A minibinder against a bacterial cupredoxin

A phenylalanine in a surface loop is the most distinctive residue of this site on the target, a bacterial copper-binding protein of the cupredoxin family. Facing it is a three-helix minibinder of 65 residues. Every structure and outcome here is computed, not measured.

Target sequence: MSILPGTLRGSLLALALGAAAASCFSERSTVTPPEEDLCTGPARADVVVIRNFSFQPAQLRVSPGTRVTWVNCDTDPHTSTADAGGWDSPLLGSGAVFSRTFDRTGSFAYHCEPHPFMTASVVVE

Starting binder: QTLEENEKAIKKYTKQLIAADTLYYQYKNTKSKKKKKMYLQAFEKSKDWLKQKLPKKLFEYLFNQ

A model of the two together, with the target as the first chain:
Amino acid sequence: MSILPGTLRGSLLALALGAAAASCFSERSTVTPPEEDLCTGPARADVVVIRNFSFQPAQLRVSPGTRVTWVNCDTDPHTSTADAGGWDSPLLGSGAVFSRTFDRTGSFAYHCEPHPFMTASVVVE
Amino acid sequence: QTLEENEKAIKKYTKQLIAADTLYYQYKNTKSKKKKKMYLQAFEKSKDWLKQKLPKKLFEYLFNQ
Repeated sequence: MSILPGTLRGSLLALALGAAAASCFSERSTVTPPEEDLCTGPARADVVVIRNFSFQPAQLRVSPGTRVTWVNCDTDPHTSTADAGGWDSPLLGSGAVFSRTFDRTGSFAYHCEPHPFMTASVVVE
Repeated sequence: QTLEENEKAIKKYTKQLIAADTLYYQYKNTKSKKKKKMYLQAFEKSKDWLKQKLPKKLFEYLFNQ
């Protein structure tokens, strides 16, 4: 069931088919304790949690040289995409992570590409 | 031209249009009350965002059928 007219929906789906790569990152994390992960553990100064179609925290404050990690804790895919350019994560499936080191001071606004109402910033100071 | 304007807008916002359609589909087909509310809220935010970006008649055609 779709809100789009059938002919238009078909055309949009055809345009997107080449990019629907379900890229699963098989990354080995150093996380060993079974009861804590980035999605259920306490807030971390260098981690943005993507949950409920939002970036948490919406403003992450870090020092220069910090490696910031985004973890997708939704079942829906999301990206971390800089507003002014500078980074564009791949489409992150559930549990997937993306990291970037921030060396320059400033405020770096970003969003989720498919869900552009999801907005946030990294403040490096 | 309105037709050319609509074609350019659809090409530019294809990913966001598909994402909005997927959110509405999930809202209609999810049994969990909590997830249903979440998908509806996300859909409404996506729709509002697209309303700001799309030509008015194109938005009405896509979302008021």

Swaps are always in the binder, and each design is built on and compared with the working design, the best so far.

We begin with I18S and A19H in helix 1, where I18 lies against the target's L12, L13 and A16, and A19 against its P114. The model predicts impaired binding. S18 has no stable partner, H19 still meets P114, and salt bridges from the binder's K15 and D21 disappear. Lost hydrophobic surface or crowding at position 19 could be responsible.

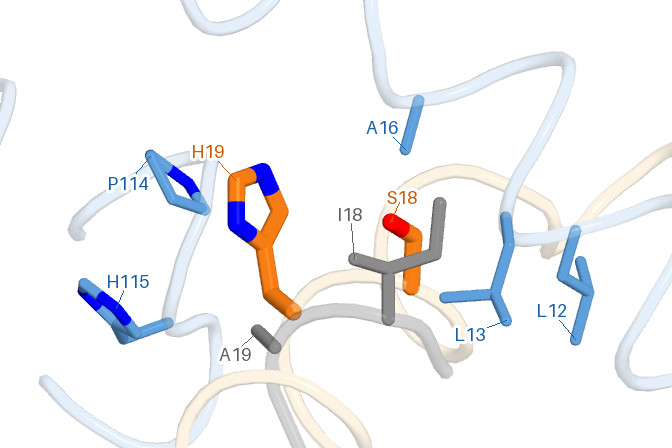
I18S and A19H near target L12, L13, A16 and P114, with old side chains gray, new ones orange and target residues blue. Only one of the repeated predictions is pictured each time, with dashes for its possible hydrogen bonds; the description keeps to bonds found in a majority of the models.

S46Q changes a helix 2 serine that rests on the target's F117. Given this swap, the model expects greatly improved binding. Q46 keeps that contact and adds a hydrogen bond to the target backbone at P114, probably because its amide reaches where a short hydroxyl cannot. S46Q enters the working design.

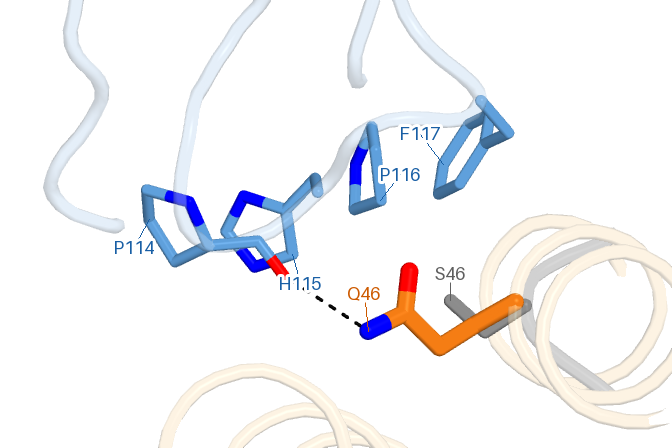
S46Q beside target P114, H115, P116 and F117.

I18F and Y25N replace helix 1 residues that touch the target's L12 and A16, and its M1, respectively. If we introduce both, predicted binding stays about level. The pose shifts, F18 settles on target L13, A16 and L17, and N25 lets go of M1. This looks like an even trade, and neither swap is kept.

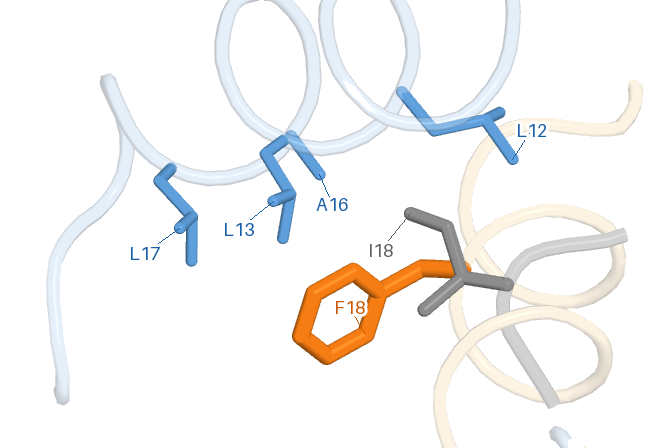
I18F among target L12, L13, A16 and L17.

Y61Q removes a helix 3 ring from the target's P5. With it present, the modelled hold is essentially unchanged. Q61 finds no lasting partner, suggesting that the ring contributes little. The working design keeps Y61.

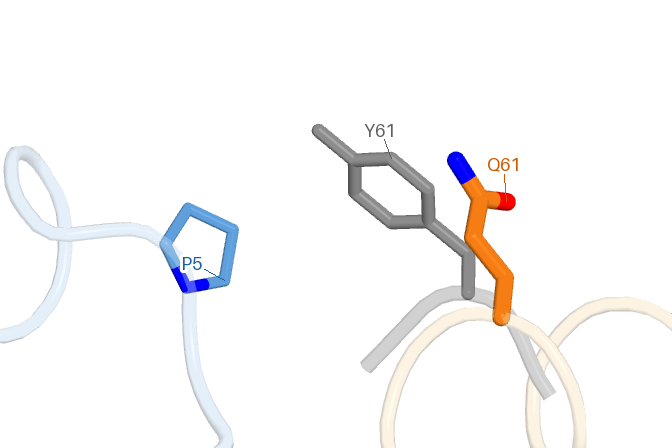
Y61Q next to target P5.

The next design pairs Y24F, in helix 1 against the target's I3, with A42S, in helix 2 against its loop phenylalanine, F53. The model reports roughly unaltered binding. Both contacts survive, so losing one hydroxyl and adding another seems tolerable, but neither swap is carried forward.

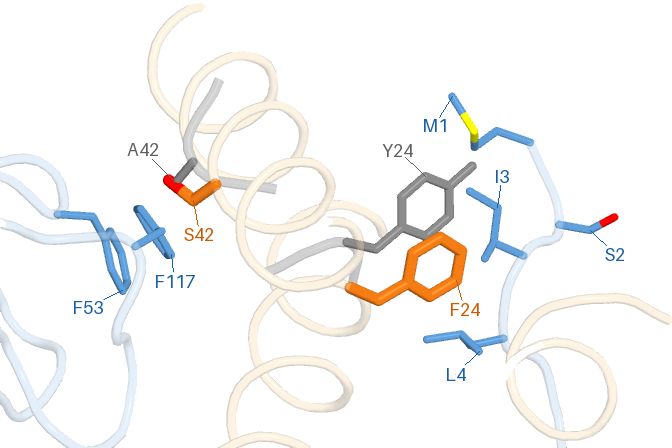
Y24F and A42S with target I3, F53 and F117.

S32D and Q65K lie outside the helices. S32 has no regular contact with the target, and the terminal Q65 only grazes its I3. Given this pair, the model expects much stronger binding, and both join the working design. Neither new side chain steadily engages the target, so the contacts do not explain the gain, and neither swap can be credited alone. In this working design, the binder's contacts with the target's N-terminal stretch are no longer steady.

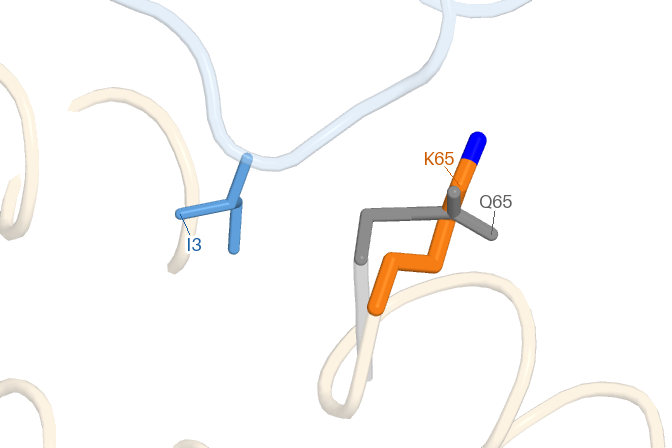
Q65K near target I3.

I18K and A19L change an isoleucine now without a stable partner and the alanine on the target's P114. If we introduce them, we see much looser binding in the model. K18 stays unengaged and L19 remains on P114. Leucine may be too bulky for so close an approach, though the new charge could also matter.

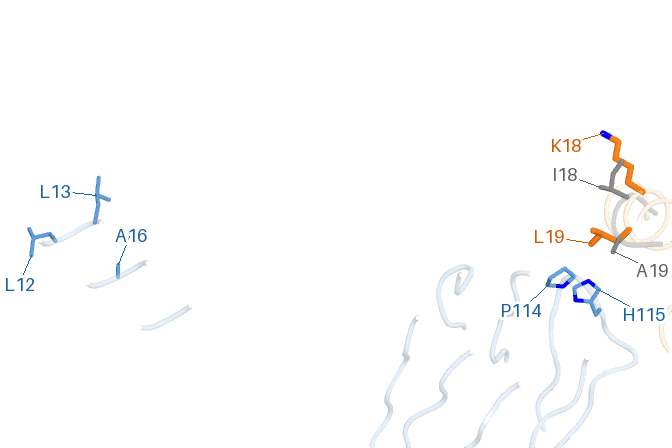
A19L and I18K with target L12, L13, A16 and P114.

I18Y with A42S alters that same free isoleucine and the alanine on the target's F53. With both present, the hold is predicted to loosen. Y18 picks up target L13 and A16, while S42 touches F53 and F117, so added contacts need not help. A42S seemed tolerable earlier, which points tentatively to the tyrosine, but neither swap is isolated.

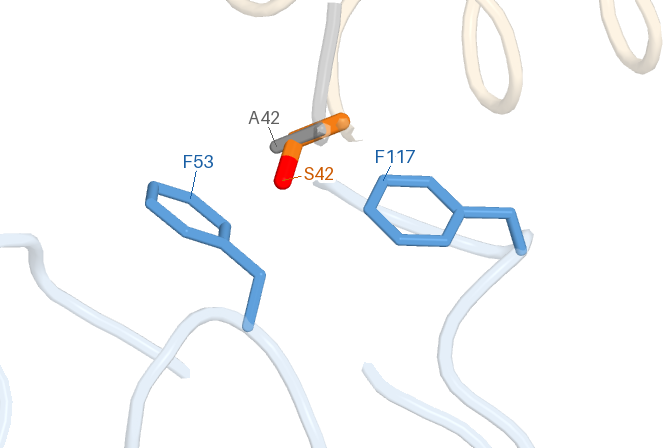
A42S beside target F53 and F117.

A19Q changes only the alanine against the target's P114. The model predicts impaired binding. Q19 touches target P114 and H115 and hydrogen bonds to the latter, but the pose shifts. Histidine, leucine and glutamine here all accompany poorer predictions, so I infer that a small side chain lets helix 1 sit close to the loop.

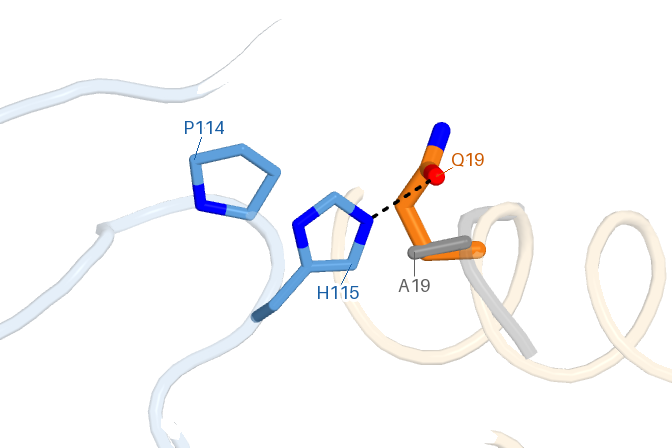
A19Q against target P114 and H115.

D21E and W49T replace a helix 1 aspartate, now without a steady contact, and a helix 2 tryptophan lying on the target's P116. Given these swaps, expected binding is sharply diminished. The model cannot place the binder reliably, so there are no new contacts to read. Aromatic rings stack well on proline, making the lost tryptophan the likelier cause, though D21E may contribute.

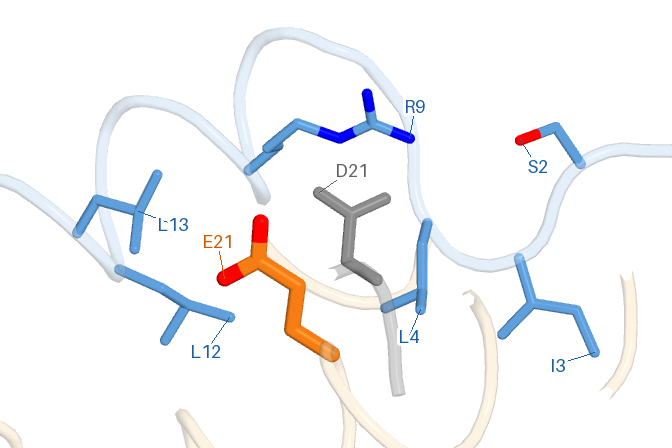
D21E near target S2, I3, L4 and R9.

Q46T shortens the residue that bonds to the target's P114 backbone and leans on its F117. If we introduce it, modelled binding is looser. T46 merely brushes target P114, H115 and F117, and the hydrogen bond is gone. Like serine, threonine is polar but apparently too short.

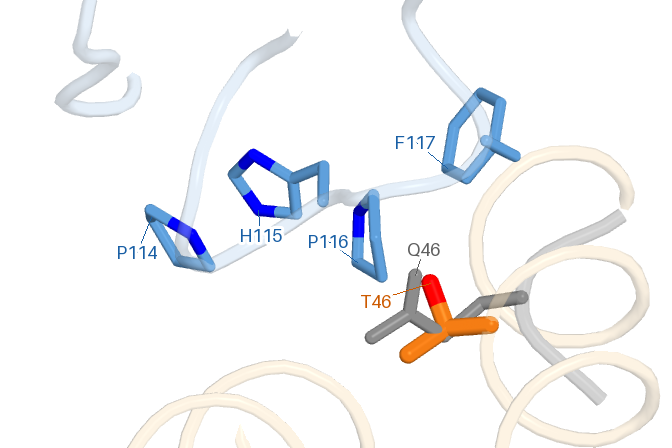
Q46T beside target P114, H115, P116 and F117.

K45M and Q46S change helix 2 neighbours that both touch the target's F117, with Q46 also supplying the backbone bond. With this pair present, the predicted hold loosens greatly. The binder shifts, bringing M45 onto target P77 and L91 and S46 into a hydrogen bond with target D76, while its own Q16 and L23 lose their loop contacts. Losing the glutamine plausibly explains part of this, but the methionine's share is unknown.

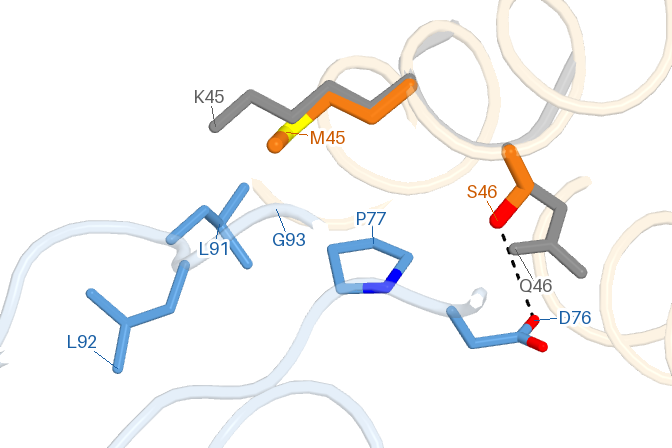
Q46S and K45M near target D76, P77 and L91, with the old binder laid onto the new pose.

Another design combines K45M, at the lysine on the target's F117, with F63A, at a helix 3 position lacking a stable contact. The model reports severely impaired binding. The pose is different, with A63 unengaged and M45 again on target P77 and L91. Methionine may favor this competing hydrophobic patch, although neither design tests it alone.

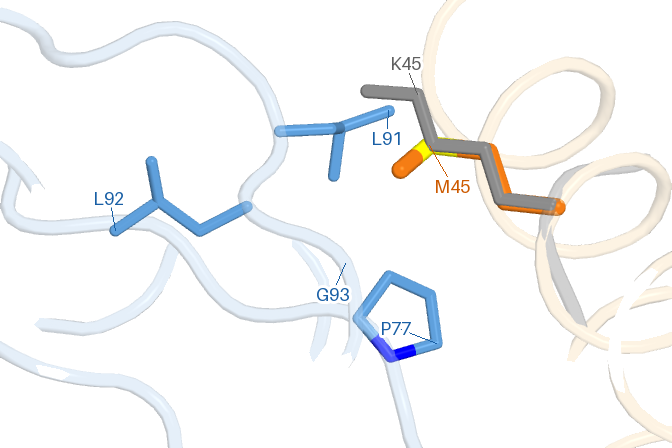
K45M near target P77 and L91, with the old binder superimposed on the new pose.

L62H replaces a helix 3 leucine that no longer holds a target contact. Given this swap, the model expects much the same binding. H62 is equally unengaged, which probably explains the indifference, and L62 stays.

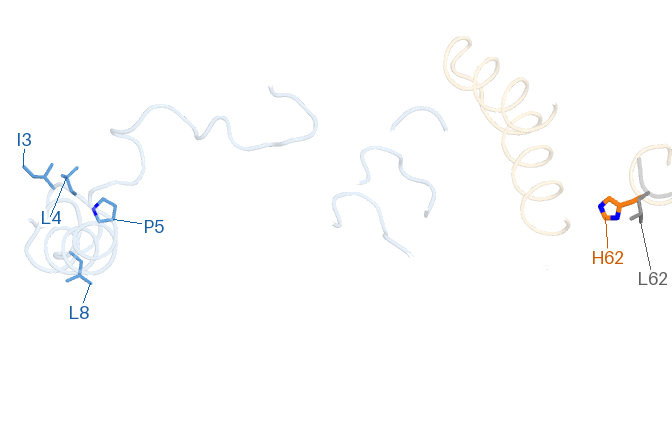
L62H with target I3, L4, P5 and L8.

L17Y and L23V sit in helix 1, where L17 has no steady partner and L23 presses on the target's F53. If we introduce both, we see looser predicted binding. Y17 gains no stable contact and V23 still meets F53. The shorter valine may cover the ring less well, but the contacts alone do not settle it.

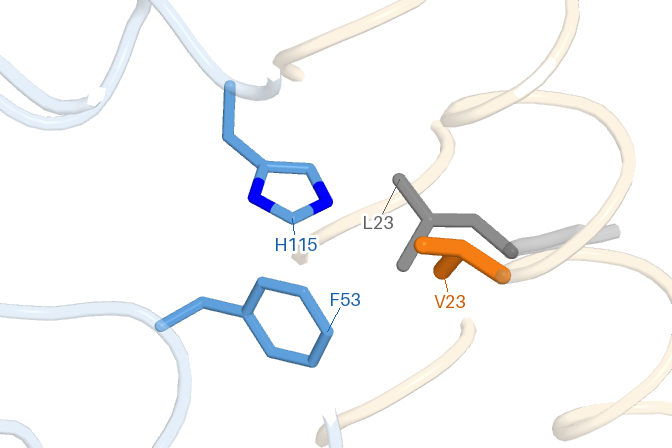
L23V beside target F53 and H115.

L23Q and A42D change two residues that meet the target's F53 from helices 1 and 2. With both present, the hold is predicted to loosen drastically, and no trustworthy pose emerges. Burying an amide and a carboxylate against a phenyl ring would cost them their water, a likely reason, though their effects cannot be separated.

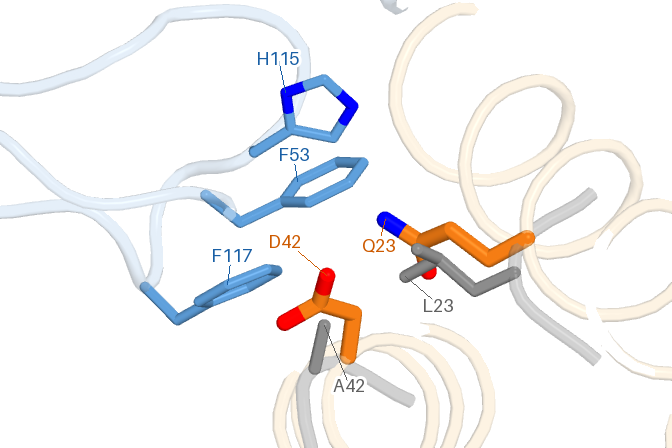
A42D and L23Q with target F53, H115 and F117.

The best design overall carries S46Q, S32D and Q65K. It is predicted to bind far better than the start, with a confidently modelled interface.

Final binder: QTLEENEKAIKKYTKQLIAADTLYYQYKNTKDKKKKKMYLQAFEKQKDWLKQKLPKKLFEYLFNK

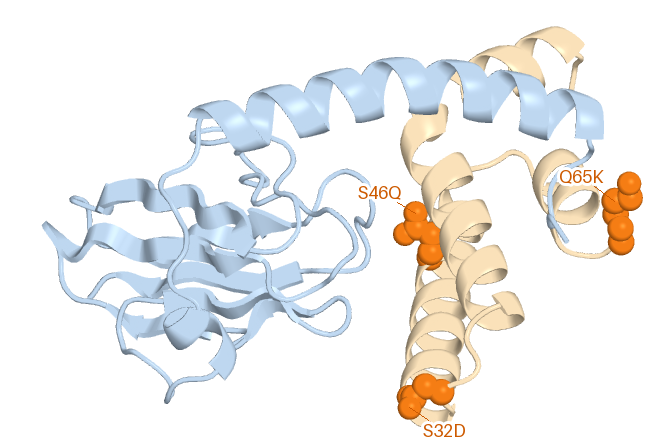
The whole final complex, with the target pale blue, the binder pale orange and side chains that differ from the start as orange spheres.

The predictions favor a binder that grips the target's loops, with little apparent reward for contacts along its N-terminal stretch. Around target F53 they favor hydrophobic company from the binder's L23, M38, Y39 and small A42, with M38 also touching target N52 and Y39 hydrogen bonding to target D76. Along the target's E113 to F117 loop, they favor a binder with alanine at 19 against P114 and glutamine at 46 to reach the backbone, the two preferences supported by single swaps. Paired swaps also suggest keeping the binder's W49 on P116 and K45 on F117. Its Q16 bonds to the target's E113 backbone but, like M38 and Y39, is untested. D32 and K65 are favored together, for reasons the contacts leave open.

The predictions argue against bulk at binder position 19 and short side chains at 46, and more tentatively against methionine at 45, losing the ring at 49, or bringing charge and strong polarity up against the target's F53.